# Fitting a minibinder to an ArsR/SmtB transcription factor

A lone tryptophan sits near the start of the target's chain, its broad indole ring able both to stack against hydrocarbon and to donate a hydrogen bond. The target is an ArsR/SmtB family transcription factor from Bacillus cereus, and the binder is a helical protein of 92 residues. Every structure and binding effect described here is computed, and none is measured at the bench.

The target: MSNWYILGLLGNSTRLSIVCKLITYGSLSVSDLSKQTRITEDLIVQHLRKLAFGNIVISERIGKRLHFKIKDNKSIEIIKVLGLLN

The starting binder: SSEEDELKKAILELARGIKNGGVPAKIISALVEAYELLSALSSSEEEEEEETEEEILKKFEKKMEKFAKKNGISPKDVKELIKKIEKIRKIL

Folding the sequences together gives this model.
């Protein structure tokens, strides 16, 4: 089974931005991600669903808010190799 | 095949994502070329494939050098990109 699907999921500007922010800050809500990326919450949710389906992120409940964090260490390693972390 | 098409699309989408996130377009284009070479490797059946990994990497390096000349990418940047692609292959 090919793990190249990870590159497909990371090969979108919105998803890449989300992943980079989650690596930097750890765990963020949809509202936080929208503020950090300057992308609408609706689009953030759409891409989080794709990232979650691909096992790159996972949701967690913190109080009443849904937060997301990186699940897949391969994505972190790829982002580091590409020099994309600020 | 459908899997090859999805992998090619995946590499192109990664390249676009890197470009939009501030990574130089030259590096993104080189990743696309790497994908095309890797896709050629994936479409070969193992029992019919007579090339060693060293021969495949040599072909990849030659394609990257041609791509670099065509796009004005320095040899140093080509070597760095090849190293990054090899690291990504090992991660995946």
């Amino acid at each position: 089974m090919s793990n190249w699907y990870i590159l497909g999921l990371l090969g979108n500007s919105t998803r890449l931005s989300i992943v980079c922010k989650l690596i930097t800050y750890g765990s963020l809500s949809v509202s936080d991600l929208s503020k950090q990326t300057r992308i609408t919450e609706d689009l953030i949710v759409q891409h989080l669903r794709k990232l979650a389906f691909g096992n790159i992120v996972i949701s967690e409940r913190i109080g009443k808010r849904l937060h997301f964090k990186i699940k897949d260490n391969k994505s972190i390693e790829i982002i580091k190799v590409l020099g994309l972390l600020n | 095949s459908s899997e090859e098409d999805e992998l090619k699309k995946a590499i192109l989408e990664l390249a676009r994502g890197i470009k939009n996130g501030g990574v130089p377009a030259k590096i993104i284009s080189a990743l696309v070329e790497a994908y095309e070479l890797l896709s050629a490797l994936s479409s070969s059946e193992e029992e019919e494939e007579e090339e060693t990994e060293e021969e495949i990497l040599k072909k990849f390096e030659k394609k990257m050098e041609k791509f670099a000349k065509k796009n004005g990418i320095s040899p140093k940047d080509v070597k760095e990109l090849i190293k990054k692609i090899e690291k990504i292959r090992k991660i995946l």

Each trial makes one or more substitutions in the parent, the best design up to that point, and is compared with it. The starting binder has no reliable predicted placement on the target, so its contacts are unknown.

## L14Q, G17Q and K87H

What do two glutamines in the binder's helix 1 and a histidine in helix 4 do? The residues they replace, Leu14, Gly17 and Lys87, have no known partners.

The variant ranks lower, and its placement is still uncertain. Losing a leucine could loosen the binder's own core, but the three effects cannot be separated.

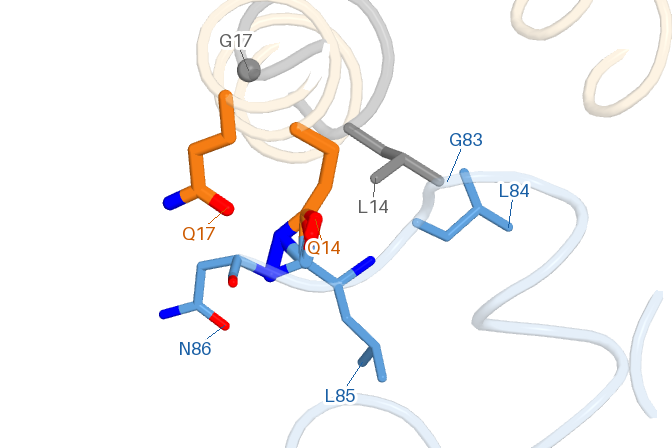
L14Q and G17Q near target Gly83, Leu84, Leu85 and Asn86, with the old binder overlaid on the new pose, old side chains in gray, new ones in orange and target residues in blue. Dashes in these pictures mark polar contacts in a single prediction; the text counts only contacts that most of the models share.

## Y35M

Does a flexible methionine serve better than Tyr35, an aromatic residue in the binder's helix 2 with no established contact?

The ranking stays about level. Neither side chain gives a dependable complex, so the tyrosine stays.

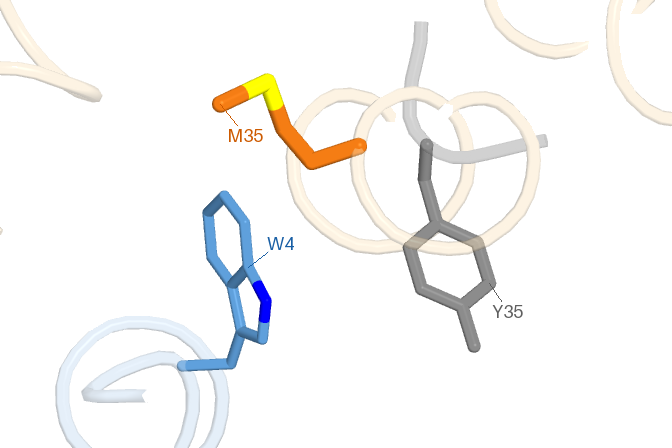
Y35M beside target Trp4.

## I88P

Can helix 4 take a proline in place of binder Ile88, whose partners are unknown?

The result is a poorer predicted binder, again without a settled position. Proline lacks the backbone NH that a helix uses for hydrogen bonding, so it may distort this one.

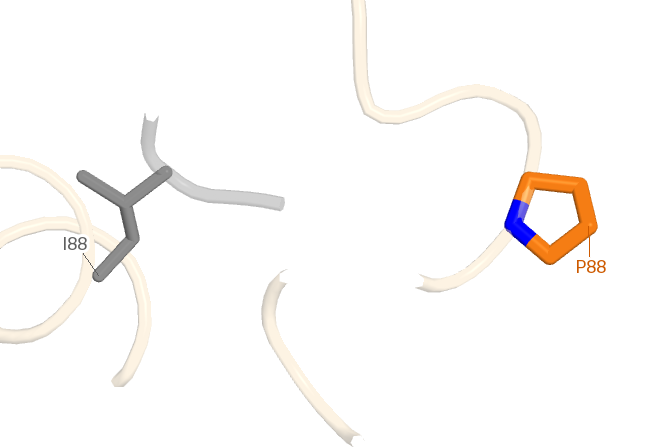
I88P, with the old binder overlaid on the new pose and no target residue near enough to draw.

## A10T

What happens when binder Ala10, in helix 1 and with no assigned contact, becomes a branched, polar threonine?

By the model, binding is about as likely as before. The complex remains undefined, and the substitution is set aside.

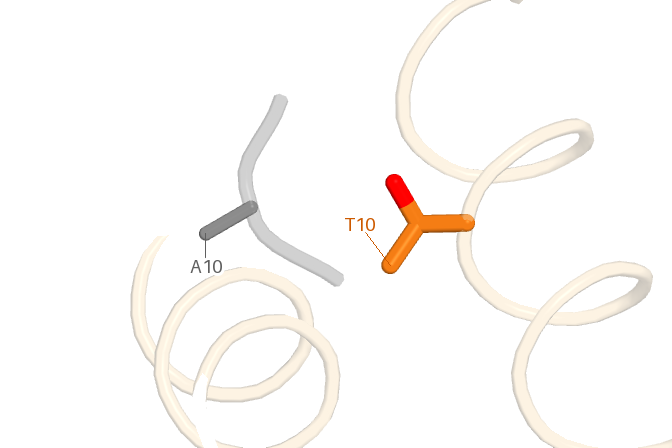
A10T, with the old binder overlaid on the new pose and no target residue within drawing range.

## G17I

Would a bulky hydrophobic side chain suit binder Gly17, which has neither a side chain nor a known partner?

It makes little difference to the score. Isoleucine usually suits a helix better than glycine does, but no clear docking emerges and the parent stands.

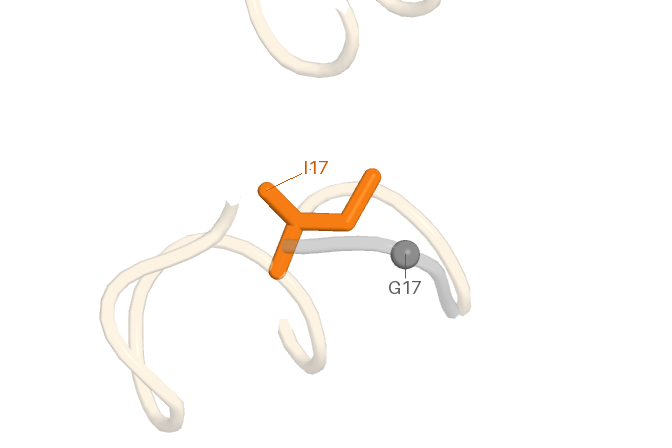
G17I, with the old binder overlaid on the new pose and no target residue close by.

## E13K

Does reversing a charge in helix 1 matter? Binder Glu13, with no identified partner, becomes lysine.

The two designs rank roughly alike. With neither placed reliably, this says little about the target's charge preferences, and Glu13 stays.

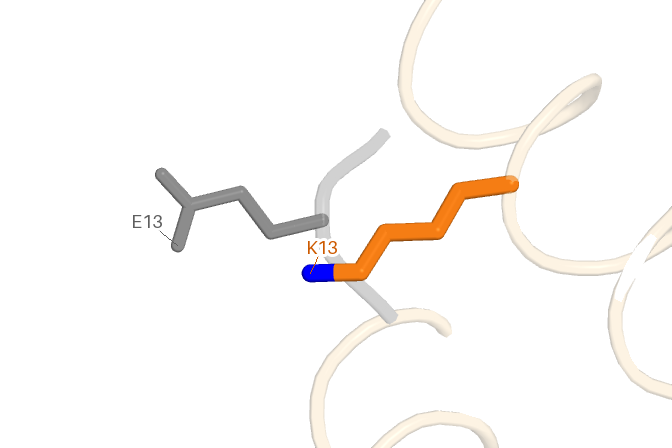
E13K, with the old binder overlaid on the new pose and no target residue near enough to show.

## V32L

What does one extra carbon do in helix 2? Binder Val32, whose contacts are unknown, becomes leucine.

This variant ranks higher and becomes the parent. The model now places the binder with confidence, with Leu32 resting against target Leu7. Leucine reaches farther than valine and favors helices more, and either property may help. Helix 2 and the end of helix 4 together cover a largely hydrophobic patch formed by the two ends of the target's chain.

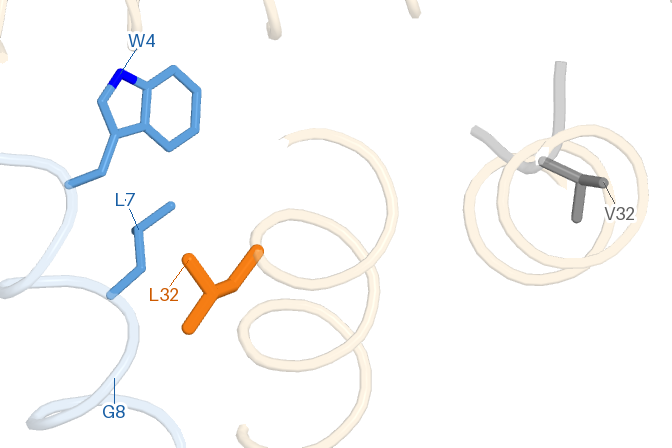
V32L near target Trp4, Leu7 and Gly8, with the old binder overlaid on the new pose.

## L31V, I91A and L92H

How do valine, alanine and histidine fare at three hydrophobic contacts? Binder Leu31 touches target Leu7, and Ile91 lies against Lys74, Glu77 and Ile78. The binder's terminal Leu92 nestles among target Asn3, Trp4, Ile6, Leu7 and Ile78, with a backbone hydrogen bond to Asn3.

The combination is far inferior by the score, and the placement becomes uncertain. Two side chains shrink and one turns polar, which probably strips away too much packing, though no single culprit can be named.

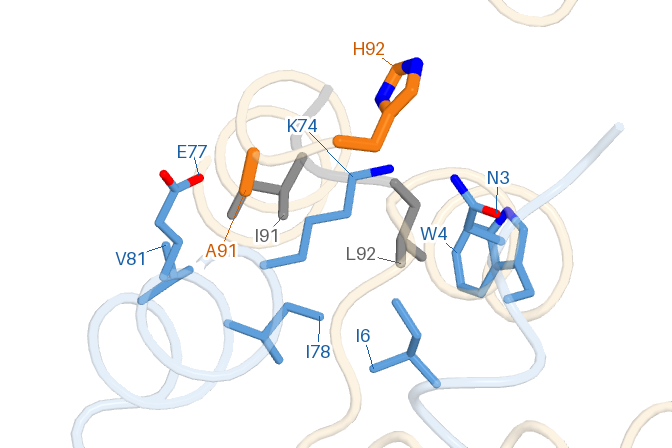
L92H and I91A overlaid on the parent's pose, with target Asn3, Trp4, Ile6, Lys74, Glu77, Ile78 and Val81.

## E53P, K87S and L92M

What follows from a proline in helix 3, a serine in helix 4 and a methionine at the terminus? Binder Glu53 hydrogen-bonds to target Trp4, Lys87 leans on Val81, and Leu92 occupies its niche around Ile6, Leu7 and Ile78.

The model finds this variant much less likely to bind and cannot position it reliably. Proline may bend the helix, serine has little reach, and methionine differs in shape from leucine. Any of these could contribute.

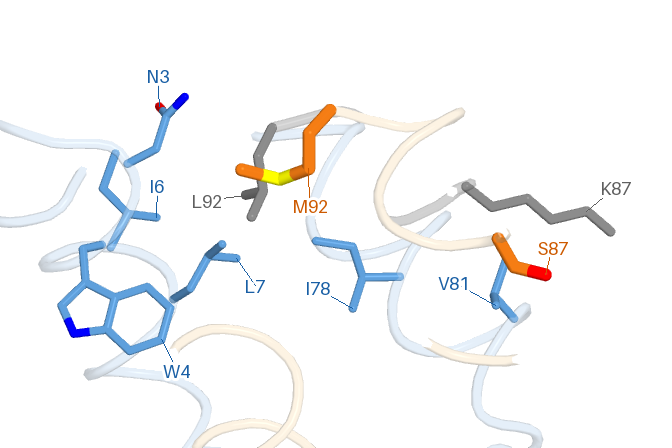
L92M and K87S with target Asn3, Trp4, Ile6, Leu7, Ile78 and Val81.

## L92A

Is a methyl group enough at the binder's terminus? Alanine alone replaces Leu92, which touches target Asn3, Trp4, Ile6, Leu7 and Ile78.

The substitution is expected to reduce affinity, and the defined complex is lost. Alanine offers the same backbone for hydrogen bonding, so the leucine side chain appears to matter, probably by bridging the target's two ends.

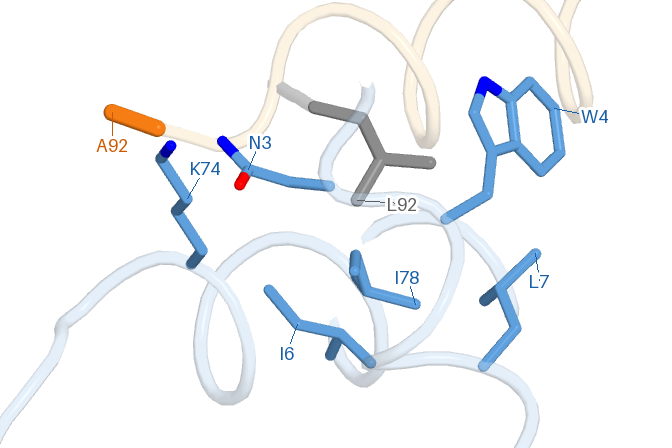
L92A overlaid on the parent's pose, with target Asn3, Trp4, Ile6, Leu7, Lys74 and Ile78.

## I91N

Could a polar residue work next door? Asparagine replaces binder Ile91, whose target neighbors are the charged Lys74 and Glu77 and the hydrophobic Ile78.

The design ranks far lower, with no trustworthy placement. Lysine and glutamate have hydrocarbon stems beneath their charges, and isoleucine probably covers these along with Ile78. Asparagine is poorly suited to that job and is also a weak helix former.

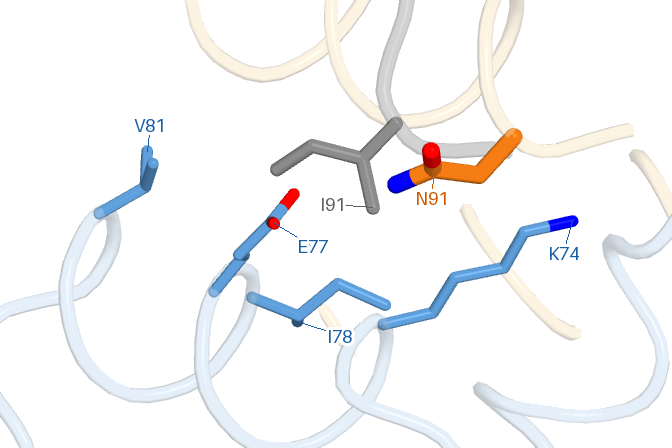
I91N overlaid on the parent's pose, with target Lys74, Glu77, Ile78 and Val81.

## K84R

Are two positive residues interchangeable in helix 4? Arginine replaces binder Lys84, which lies against target Val81 and hydrogen-bonds to its backbone.

The arginine version is a poorer predicted binder, and its docking is doubtful. Since the charge is unchanged, shape may be responsible: the broad guanidinium group could fit less easily than lysine's compact tip.

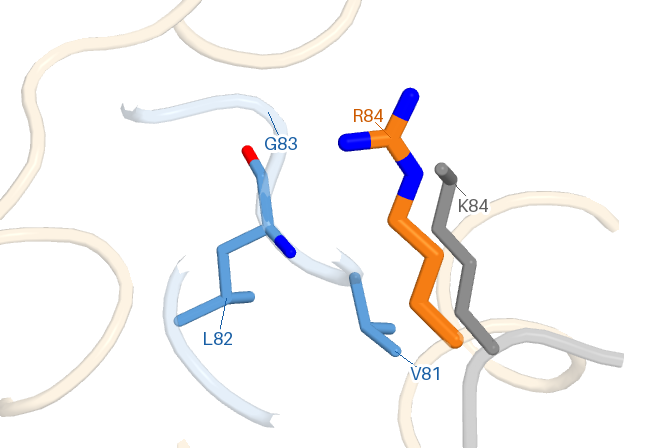
K84R with target Val81, Leu82 and Gly83.

## I28M, Y35M and S39E

What do two methionines and a glutamate do along helix 2? Binder Ile28 contacts target Leu7, Leu10, Gly11, Leu16, Leu82 and Leu84. Tyr35 rests on Trp4, while Ser39 has no consistent partner.

Together they rank far higher, and all three enter the parent. Met28 keeps Leu7, Leu10, Gly11 and Leu82, gives up Leu16 and Leu84, and reaches Ile78. Met35 still lies on Trp4, and Glu39 forms a hydrogen bond to that tryptophan. Elsewhere, binder Ile27 picks up target Leu84, while Lys84 loses its hydrogen bond and Leu92 lets go of Asn3.

A flexible methionine may settle better into the hydrophobic patch, and glutamate has reach that serine lacks. The credit stays shared, since Y35M alone was neutral only in a binder with no defined interface.

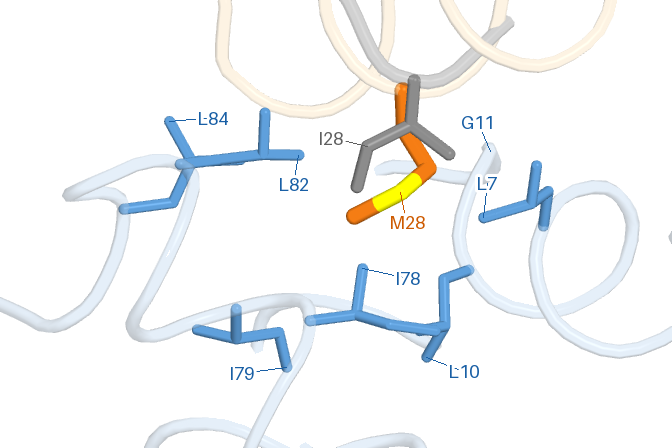
I28M with target Leu7, Leu10, Gly11, Ile78, Ile79, Leu82 and Leu84.

## E53F

How does an aromatic ring do in helix 3? Phenylalanine replaces binder Glu53, which now only grazes target Trp4.

The substitution is expected to enhance affinity and is carried forward. Phe53 also just brushes Trp4, so direct contact does not explain the gain. Binder Lys84 recovers its hydrogen bond to the backbone of target Val81, which may reflect a small shift in how the binder sits.

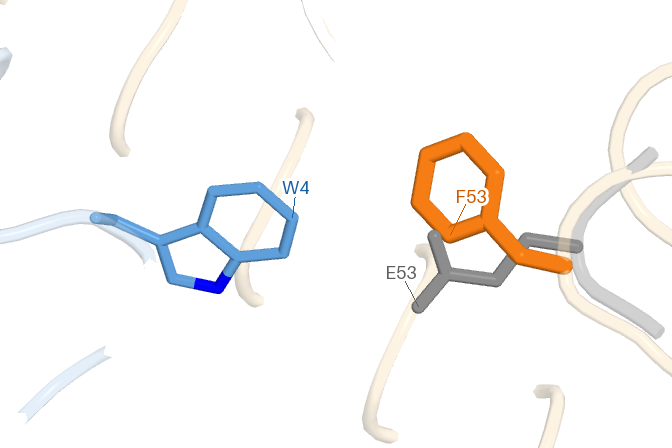
E53F beside target Trp4.

## S29N

Does a larger polar group change anything at binder Ser29, which hydrogen-bonds from helix 2 to the backbone of target Gly11?

The score hardly moves. Asn29 keeps the bond and adds some packing against Gly11, suggesting that either small polar side chain can serve. The parent retains serine.

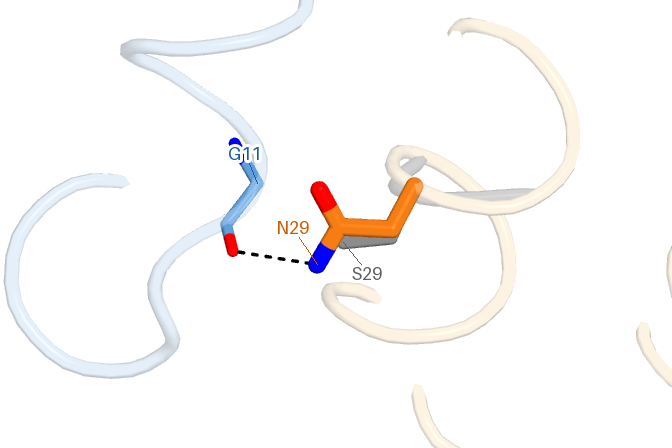
S29N beside target Gly11.

## M28T, L32Y and I91Y

How does the interface respond to a threonine and two tyrosines? Binder Met28 spans target Leu7, Leu10, Gly11, Ile78 and Leu82. Leu32 touches Trp4 and Leu7, and Ile91 covers Lys74, Glu77 and Ile78.

This design is a much poorer predicted binder. Thr28 no longer reaches Ile78 or Leu82, and Tyr91 keeps only Glu77. Tyr32 adds Gly8, and binder Glu36 gains a hydrogen bond to target Ser2. Those additions probably cannot repay the lost packing around Ile78, although the substitutions are not tested separately.

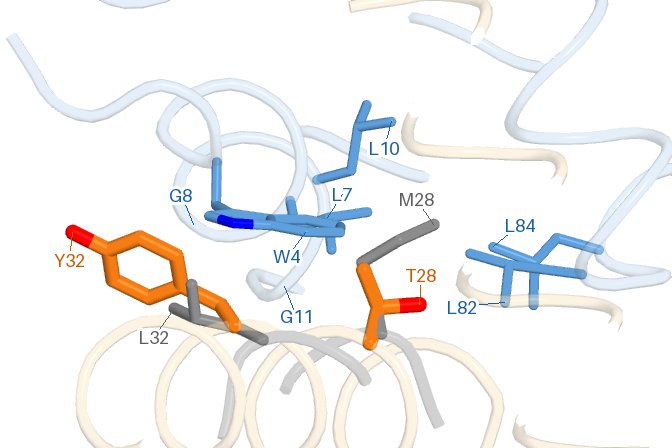
M28T and L32Y with target Trp4, Leu7, Gly8, Leu10, Gly11, Leu82 and Leu84.

## L32K, K87N and L92Q

What about a lysine and two amides? Binder Leu32 lies on target Trp4 and Leu7, Lys87 on Val81, and Leu92 on Trp4, Ile6, Leu7 and Ile78.

Binding becomes much less likely, by the model. Lys32 touches Leu7 and Gly8 but leaves Trp4, Asn87 has no lasting contact, and Gln92 only skims Asn3 and Lys74. Binder Ser29 also loses its bond to Gly11, Leu31 parts from Leu82, and Ile91 from Ile78. Taken together, the polar replacements seem to loosen the whole interface.

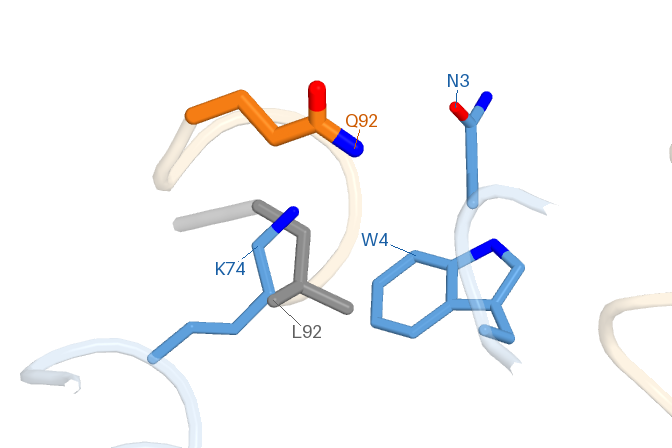
L92Q near target Asn3, Trp4 and Lys74, with the old binder overlaid on the new pose.

## L31F, E36S and I88Q

What comes of phenylalanine and serine in helix 2, with glutamine in helix 4? Binder Leu31 contacts target Leu7 and Leu82, Glu36 scarcely meets Trp4, and Ile88 sits against Ile78, Val81 and Leu82.

The variant ranks far lower and has no dependable placement. Phenylalanine may crowd the interface, and glutamine would put an amide among hydrophobic side chains, but their separate effects and that of serine are unknown.

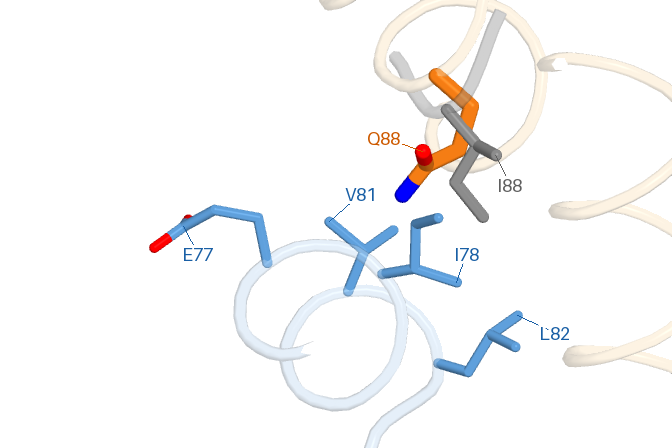
I88Q overlaid on the parent's pose, with target Glu77, Ile78, Val81 and Leu82.

## The best design and what the target wants

The best design carries I28M, V32L, Y35M, S39E and E53F. It ranks far higher than the starting binder, and its predicted interface is confident.

Its sequence: SSEEDELKKAILELARGIKNGGVPAKIMSALLEAMELLEALSSSEEEEEEETFEEILKKFEKKMEKFAKKNGISPKDVKELIKKIEKIRKIL

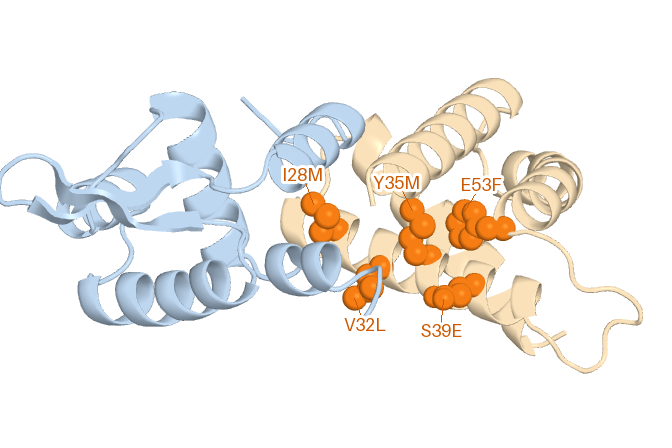
The whole final complex, with the target in pale blue, the binder in pale orange and side chains that differ from the start as orange spheres.

The predictions favor covering the target's hydrophobic patch, centered on Leu7, Ile78 and Leu82, with medium-sized aliphatic side chains. Binder helix 2 supplies Met28, Leu31 and Leu32, and the C-terminal end supplies Ile88, Ile91 and Leu92. Single substitutions give the clearest support for leucine at 32 and 92 and isoleucine at 91. At the edge, binder Pro24 and Ile27 meet target Leu84, and Ala25 meets Asn12 and Ser13.

Target Trp4 takes both packing, from binder Leu32, Met35, Arg89 and Leu92, and a hydrogen bond from Glu39. Phenylalanine is favored nearby at binder position 53, for unclear reasons. The other polar contacts go to the target's backbone: serine or asparagine at 29 for Gly11, and lysine rather than arginine at 84 for Val81, which Lys87 also leans on.

The predictions argue against shrinking the hydrophobic anchors, making them polar or putting proline in the helices. Aromatic rings at binder positions 31, 32 and 91 also appear only in much lower-ranked designs, though always alongside other substitutions.